A binder for this site on bacterial 2-C-methyl-D-erythritol 2,4-cyclodiphosphate synthase must cover nonpolar side chains that lie among charged ones. Burying the former is generally favorable, but stripping water from the latter is costly unless polar partners take its place. Structures and outcomes here are all computed, not measured in an assay.

The target sequence is: MRIGHGYDVHRLVEGRKLIIGGVLIEHSLGLLGHSDADVLLHAVMDSLLGAAGLGDIGKHFPDSAQEYKDVSSVVLLKKVANILDENAYIIENIDATIIAQKPKLAPYIEKMKEVICSTLKISSNQLNIKATTEEGLGFTGNESGISAHSVCLLNSVRDAFYVSRDMKDCTACDGCRGKG

The starting minibinder, of 73 residues, is: MNALYDPSRNILFLEEPEKEEMHALRFPPGSSPADDMLTVEVDGNTVTVTTPAGTVYRAEFRPKARVLVAEEV

Here is the predicted structure of the unmutated complex.
């Protein structure tokens, strides 16, 4: 099993939409960035790539590449899911924290989970999203920015198979009945 | 082709011994195939899995992917 961690931060500014976890949030400020500046999805992607030993989103989706300009972070998350599939990794769990003084994010958490789980094709029990304030302290607490953390656990297909095989009598396996 | 179902992950492992290749076929979130007696058929690039209850799932092999997502038919 392999752990990964991701962290991201974006500045709050006027004149931008606030998009977190692929969900449009009703607020007077939005996050500044070259993309939709989805701080939660960026942290999640970095945790997944980190657990896989494949670097970060900047390595895979550089700002200098015109093909990624203005691309939704949900689209990038789908590309990360495909990278994991090609490298034979299974997502075991994701635990994420959003740090925002305002707005209140609780009403949006379930929609964020729906977007992320459908994009990664995982069950809702494999993803947890938490939101907390910074107690009015620092750049998140004074509403200058929003940050996010993500921790994930991956397993390789091979190692997951060995654990499953060792827990079962594979000599009695009847799972394949196909006759050519 | 050898097959092993893992109910804790809801995954069917598919092994081709002659090619030394392994795939993981993930069932849809919220599905619950039976732990045993799954019927697995491979025809070209199509994998079909039939449960004892008669539910049918299908997936396609892809050249690069080692993890596949099954869909209920």
């Amino acid at each position: 099993m392999r752990i990964g961690h991701g962290y991201d931060v974006h500045r709050l500014v006027e004149g931008r939409k606030l998009i977190i976890g692929g969900v449009l949030i009703e607020h007077s400020l939005g996050l500044l960035g070259h993309s939709d500046a989805d701080v939660l999805l960026h942290a999640v992607m970095d945790s997944l790539l980190g657990a896989a030993g494949l670097g970060d989103i900047g390595k895979h989706f550089p700002d200098s590449a015109q093909e990624y300009k203005d691309v939704s972070s949900v689209v990038l998350l789908k590309k990360v899911a495909n990278i994991l599939d090609e490298n034979a990794y299974i997502i075991e769990n994701i635990d994420a924290t959003i740090i925002a003084q305002k707005p209140k994010l609780a009403p949006y958490i379930e929609k964020m989970k729906e977007v992320i789980c459908s994009t990664l094709k995982i069950s809702s029990n494999q993803l947890n999203i938490k939101a907390t304030t910074e107690e009015g302290l620092g750049f998140t607490g004074n509403e200058s920015g929003i940050s996010a953390h993500s921790v994930c656990l991956l397993n390789s297909v091979r190692d997951a198979f060995y654990v499953s095989r060792d827990m079962k009598d594979c000599t009695a396996c009847d799972g394949c009945r196909g006759k050519g | 082709m050898n097959a092993l179902y893992d109910p804790s992950r809801n995954i069917l492992f598919l092994e081709e011994p002659e090619k030394e290749e392994m795939h993981a076929l993930r069932f849809p979130p919220g599905s619950s195939p039976a732990d045993d007696m799954l019927t697995v058929e491979v025809d070209g690039n199509t994998v079909t899995v039939t449960t004892p209850a008669g539910t049918v799932y299908r997936a396609e092999f892809r050249p690069k992917a080692r993890v596949l997502v099954a869909e209920e038919v």

Each step makes a substitution in the reference, the best binder design so far, and compares the two.

Step 1 is N2Y, and in the prediction the mutant looks like a wash. In the binder's first strand, N2 has no stable partner, whereas tyrosine rests against the target's F161. Aromatic rings can pair well, but this pairing brings no evident advantage, and N2 stays.

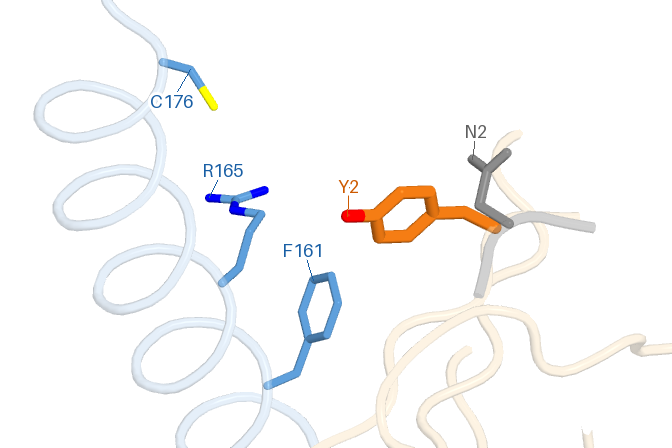
N2Y is shown with target residues F161, R165 and C176, with the old side chain in gray, the new one in orange and the target's residues in blue. Here and below, any dashes link polar atoms that lie close in one sampled model; the text counts only contacts that most of the models share.

In step 2, predicted binding with L38V holds. This loop leucine only grazes the target's G175 and C176, and the shorter valine makes no lasting contact. There is apparently little to lose, and the reference is unchanged.

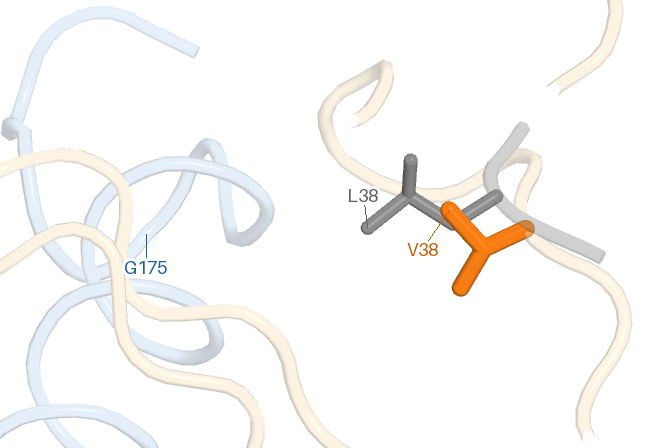
L38V is shown with target residue G175.

After L4S in step 3, the binder is expected to hold the target about as tightly as the reference does. From the first strand, leucine lies against the target's F161, S164, R165 and K168. The small, polar serine merely brushes F161, and the binder's D6 loses its hydrogen bond to the target's S164. The contacts do not explain why these losses are tolerated. L4 is retained.

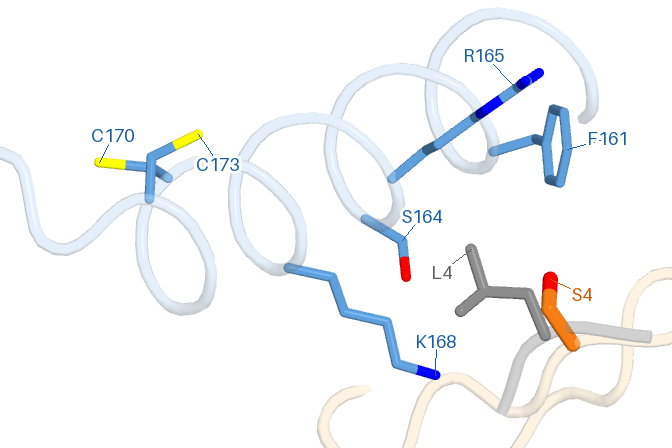
L4S is shown with target residues including F161, S164, R165 and K168.

In step 4, V69H makes the design a far better predicted binder than the reference. Valine, in the seventh strand, touches the target's K121. Histidine preserves that contact while also lying against the target's D85 and hydrogen bonding to it. Its ring offers both a flat packing surface and polar nitrogens, which probably suits these charged neighbors better than a purely nonpolar side chain does. V69H is carried forward.

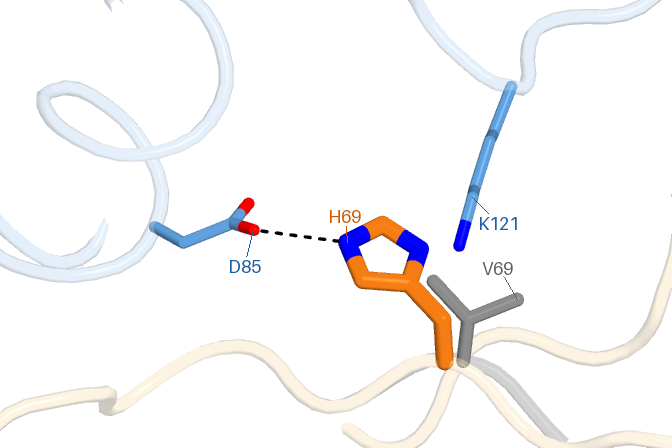
V69H is shown with target residues D85 and K121.

Step 5 brings Y5E, which looks neutral in the prediction. The first-strand tyrosine has only glancing side-chain contact with the target's K168, while glutamate forms a salt bridge with it. The cost of partly dehydrating the charges may cancel their attraction. The reference keeps Y5.

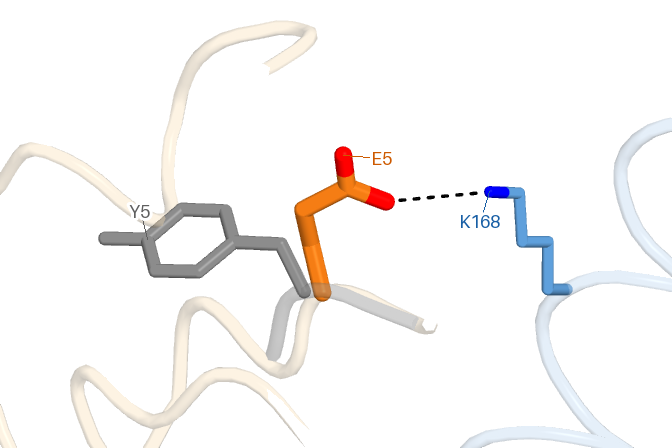
Y5E is shown with target residue K168.

Modelled binding with M22E, in step 6, stays about level. Methionine in the third strand sits against the target's V157 and F161. Glutamate keeps the F161 contact but exchanges V157 for a salt bridge to the target's R158. The new ion pair plausibly offsets the lost nonpolar packing, and the substitution is set aside.

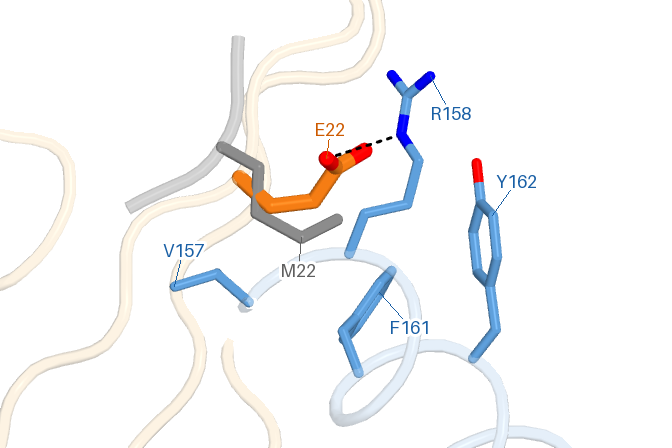
M22E is shown with target residues V157, R158, F161 and Y162.

After R9K in step 7, the binder's predicted grip is about as tight as that of the reference. The loop arginine contacts the target's A160 and E92, forming a salt bridge with the latter. Lysine carries the same charge but retains only the A160 contact, which suggests that the bridge contributes little overall. R9 remains.

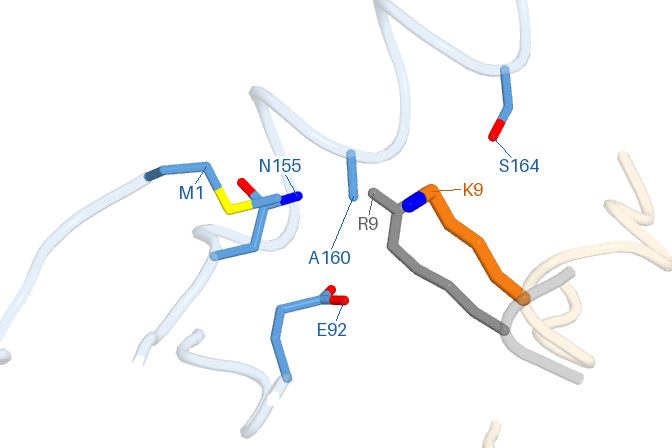
R9K is shown with target residues including E92 and A160.

Relative to the reference, M22I in step 8 gives a better predicted binder. Isoleucine keeps methionine's contacts with the target's V157 and F161 and adds R158 and Y162, although the binder's V67 loses contact with the target's A88. Branched and less flexible, isoleucine may fit this helical surface more snugly. Unlike glutamate at this position, it reaches R158 without giving up V157. The reference becomes V69H+M22I.

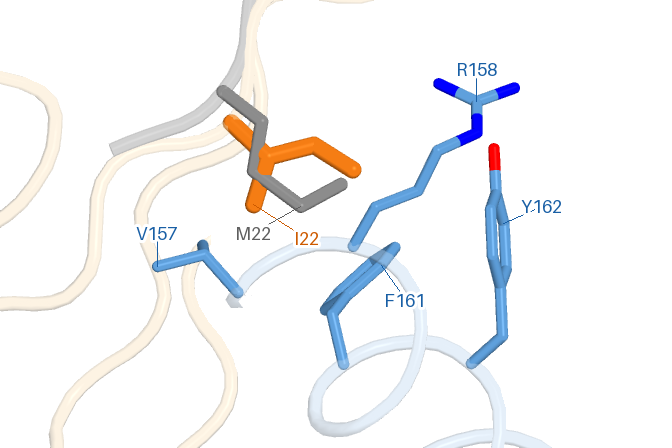
M22I is shown with target residues V157, R158, F161 and Y162.

The E15H mutant of step 9 looks, by computation, like an even trade. Glutamate and histidine both lean on the target's F161 from the binder's second strand. That contact seems indifferent to whether an acidic chain or a ring supplies it, and E15 stays.

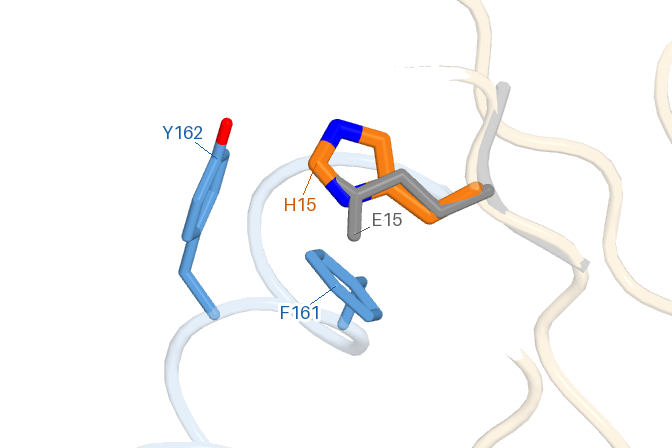
E15H is shown with target residues F161 and Y162.

In step 10, computed binding with R26K improves. Both arginine and lysine reach from the third strand to hydrogen bond with the backbone of the target's K121. The binder shifts on the target, and its I22 loses contact with the target's Y162. Lysine may allow a better overall seating, but the contacts alone do not explain the gain. The reference is now V69H+M22I+R26K.

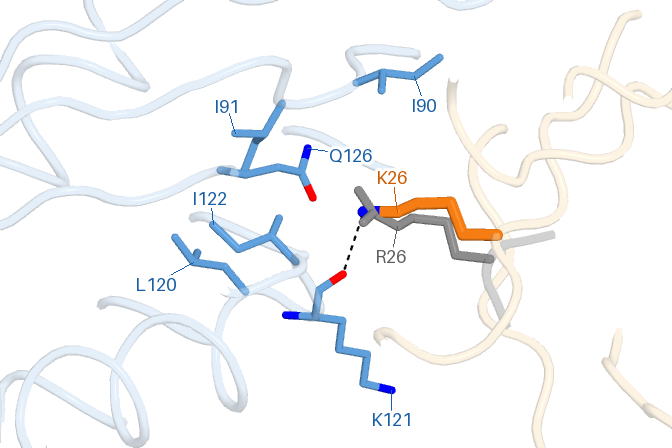
R26K is shown with target residues including L120, K121 and I122.

After V40W in step 11, the binder is predicted to hold on about as tightly as the reference. Valine in the fourth strand skims the target's C176, and tryptophan, despite its size, finds no consistent partner. The binder's I22 regains the target's Y162 without evident benefit. V40 is kept.

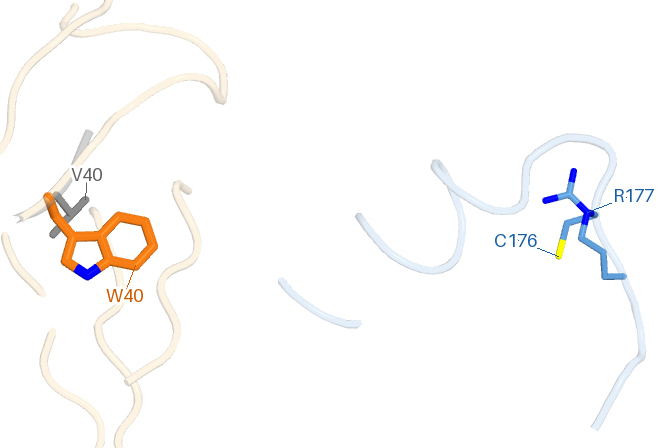
V40W is shown with target residues C176 and R177.

Relative to the reference, A65N in step 12 yields an equivalent predicted binder. The loop alanine lightly touches the target's D85 and E86. Asparagine hydrogen bonds to the target's N82, but the salt bridge between the binder's R62 and the target's D85 disappears. The polar gain and loss may balance, and A65 remains.

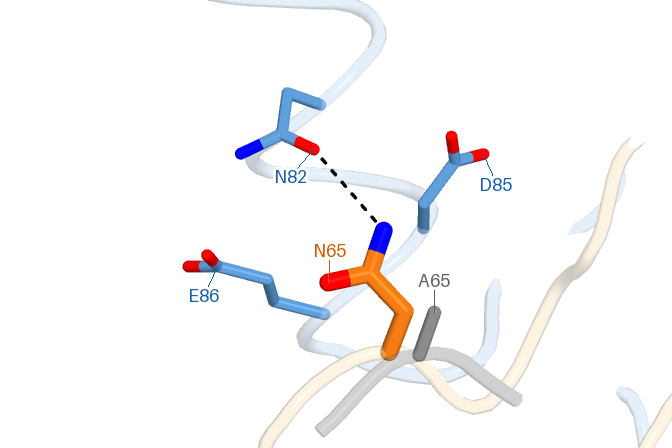
A65N is shown with target residues N82, D85 and E86.

Step 13 is E41D, which looks like a draw in the prediction. Neither acid makes sustained contact with the target from the fourth strand. Elsewhere, the binder's Y5 loses its backbone hydrogen bond to the target's K168, and the binder's R9 no longer packs against the target's E92, at no apparent cost. The reference stands.

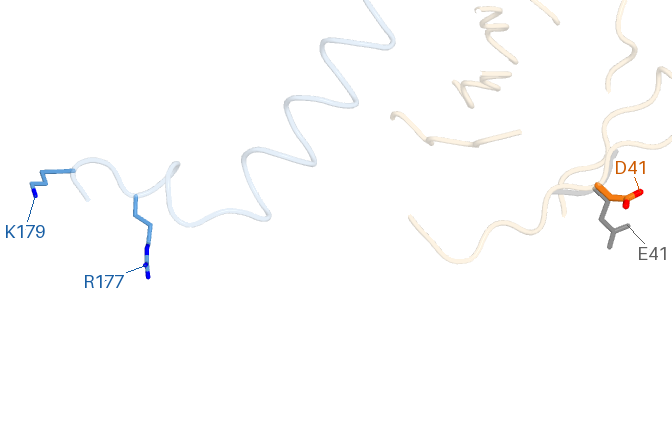
E41D is shown with target residues R177 and K179.

In step 14, predicted binding with V67G worsens sharply. Valine in the seventh strand rests on the target's D85, and their backbones share a hydrogen bond. With glycine these contacts vanish and the binder adopts a different pose. Glycine can form backbone hydrogen bonds too, so the likely cause is that its flexibility and missing side chain leave the strand poorly positioned. V67 is retained.

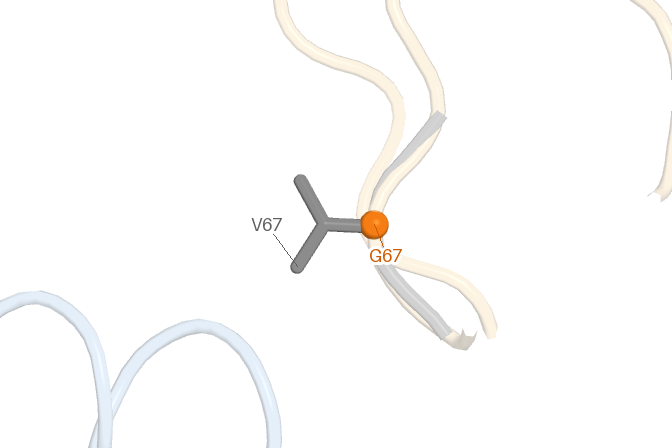
V67G is shown with the old binder laid onto the new pose and no target residue close enough to be drawn.

After M37W in step 15, the expected hold on the target roughly matches that of the reference. The loop methionine has no persistent contact, whereas tryptophan meets the target's K179, and the binder's I22 again touches the target's Y162. Packing against a flexible lysine near the chain's end may be worth little, and M37 stays.

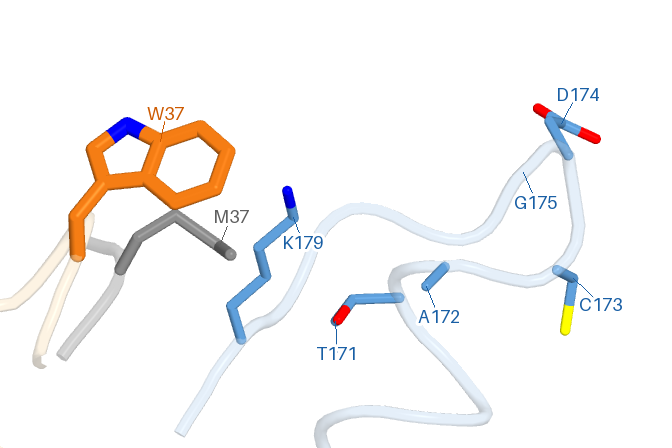
M37W is shown with target residues including D174, G175 and K179.

The best design overall is V69H+M22I+R26K, which has a confidently modelled interface and is predicted to bind far better than the start. Its sequence is: MNALYDPSRNILFLEEPEKEEIHALKFPPGSSPADDMLTVEVDGNTVTVTTPAGTVYRAEFRPKARVLHAEEV

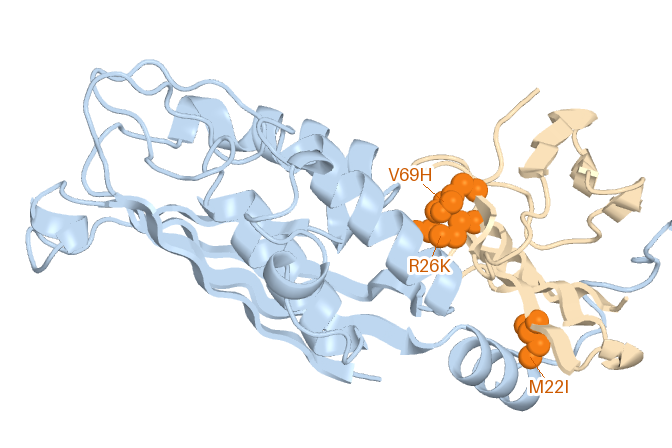
The final complex is shown with the target in pale blue, the binder in pale orange and the side chains that differ from the start as orange spheres.

The predictions favor, above all, a binder whose seventh strand sits securely against the target's D85. Valine at binder position 67 supplies packing and a backbone hydrogen bond, while histidine at 69 hydrogen bonds to D85 and also contacts the target's K121. In the third strand, they favor branched, nonpolar isoleucine at 22 against the target's V157, R158 and F161, and lysine over arginine at 26, facing the K121 backbone. The binder's I11, F13 and A24 add nonpolar contacts, though their importance is untested.

The predictions argue against glycine at 67. They offer no reward for new salt bridges from binder positions 5 and 22, or for large aromatic side chains at 2, 37 and 40.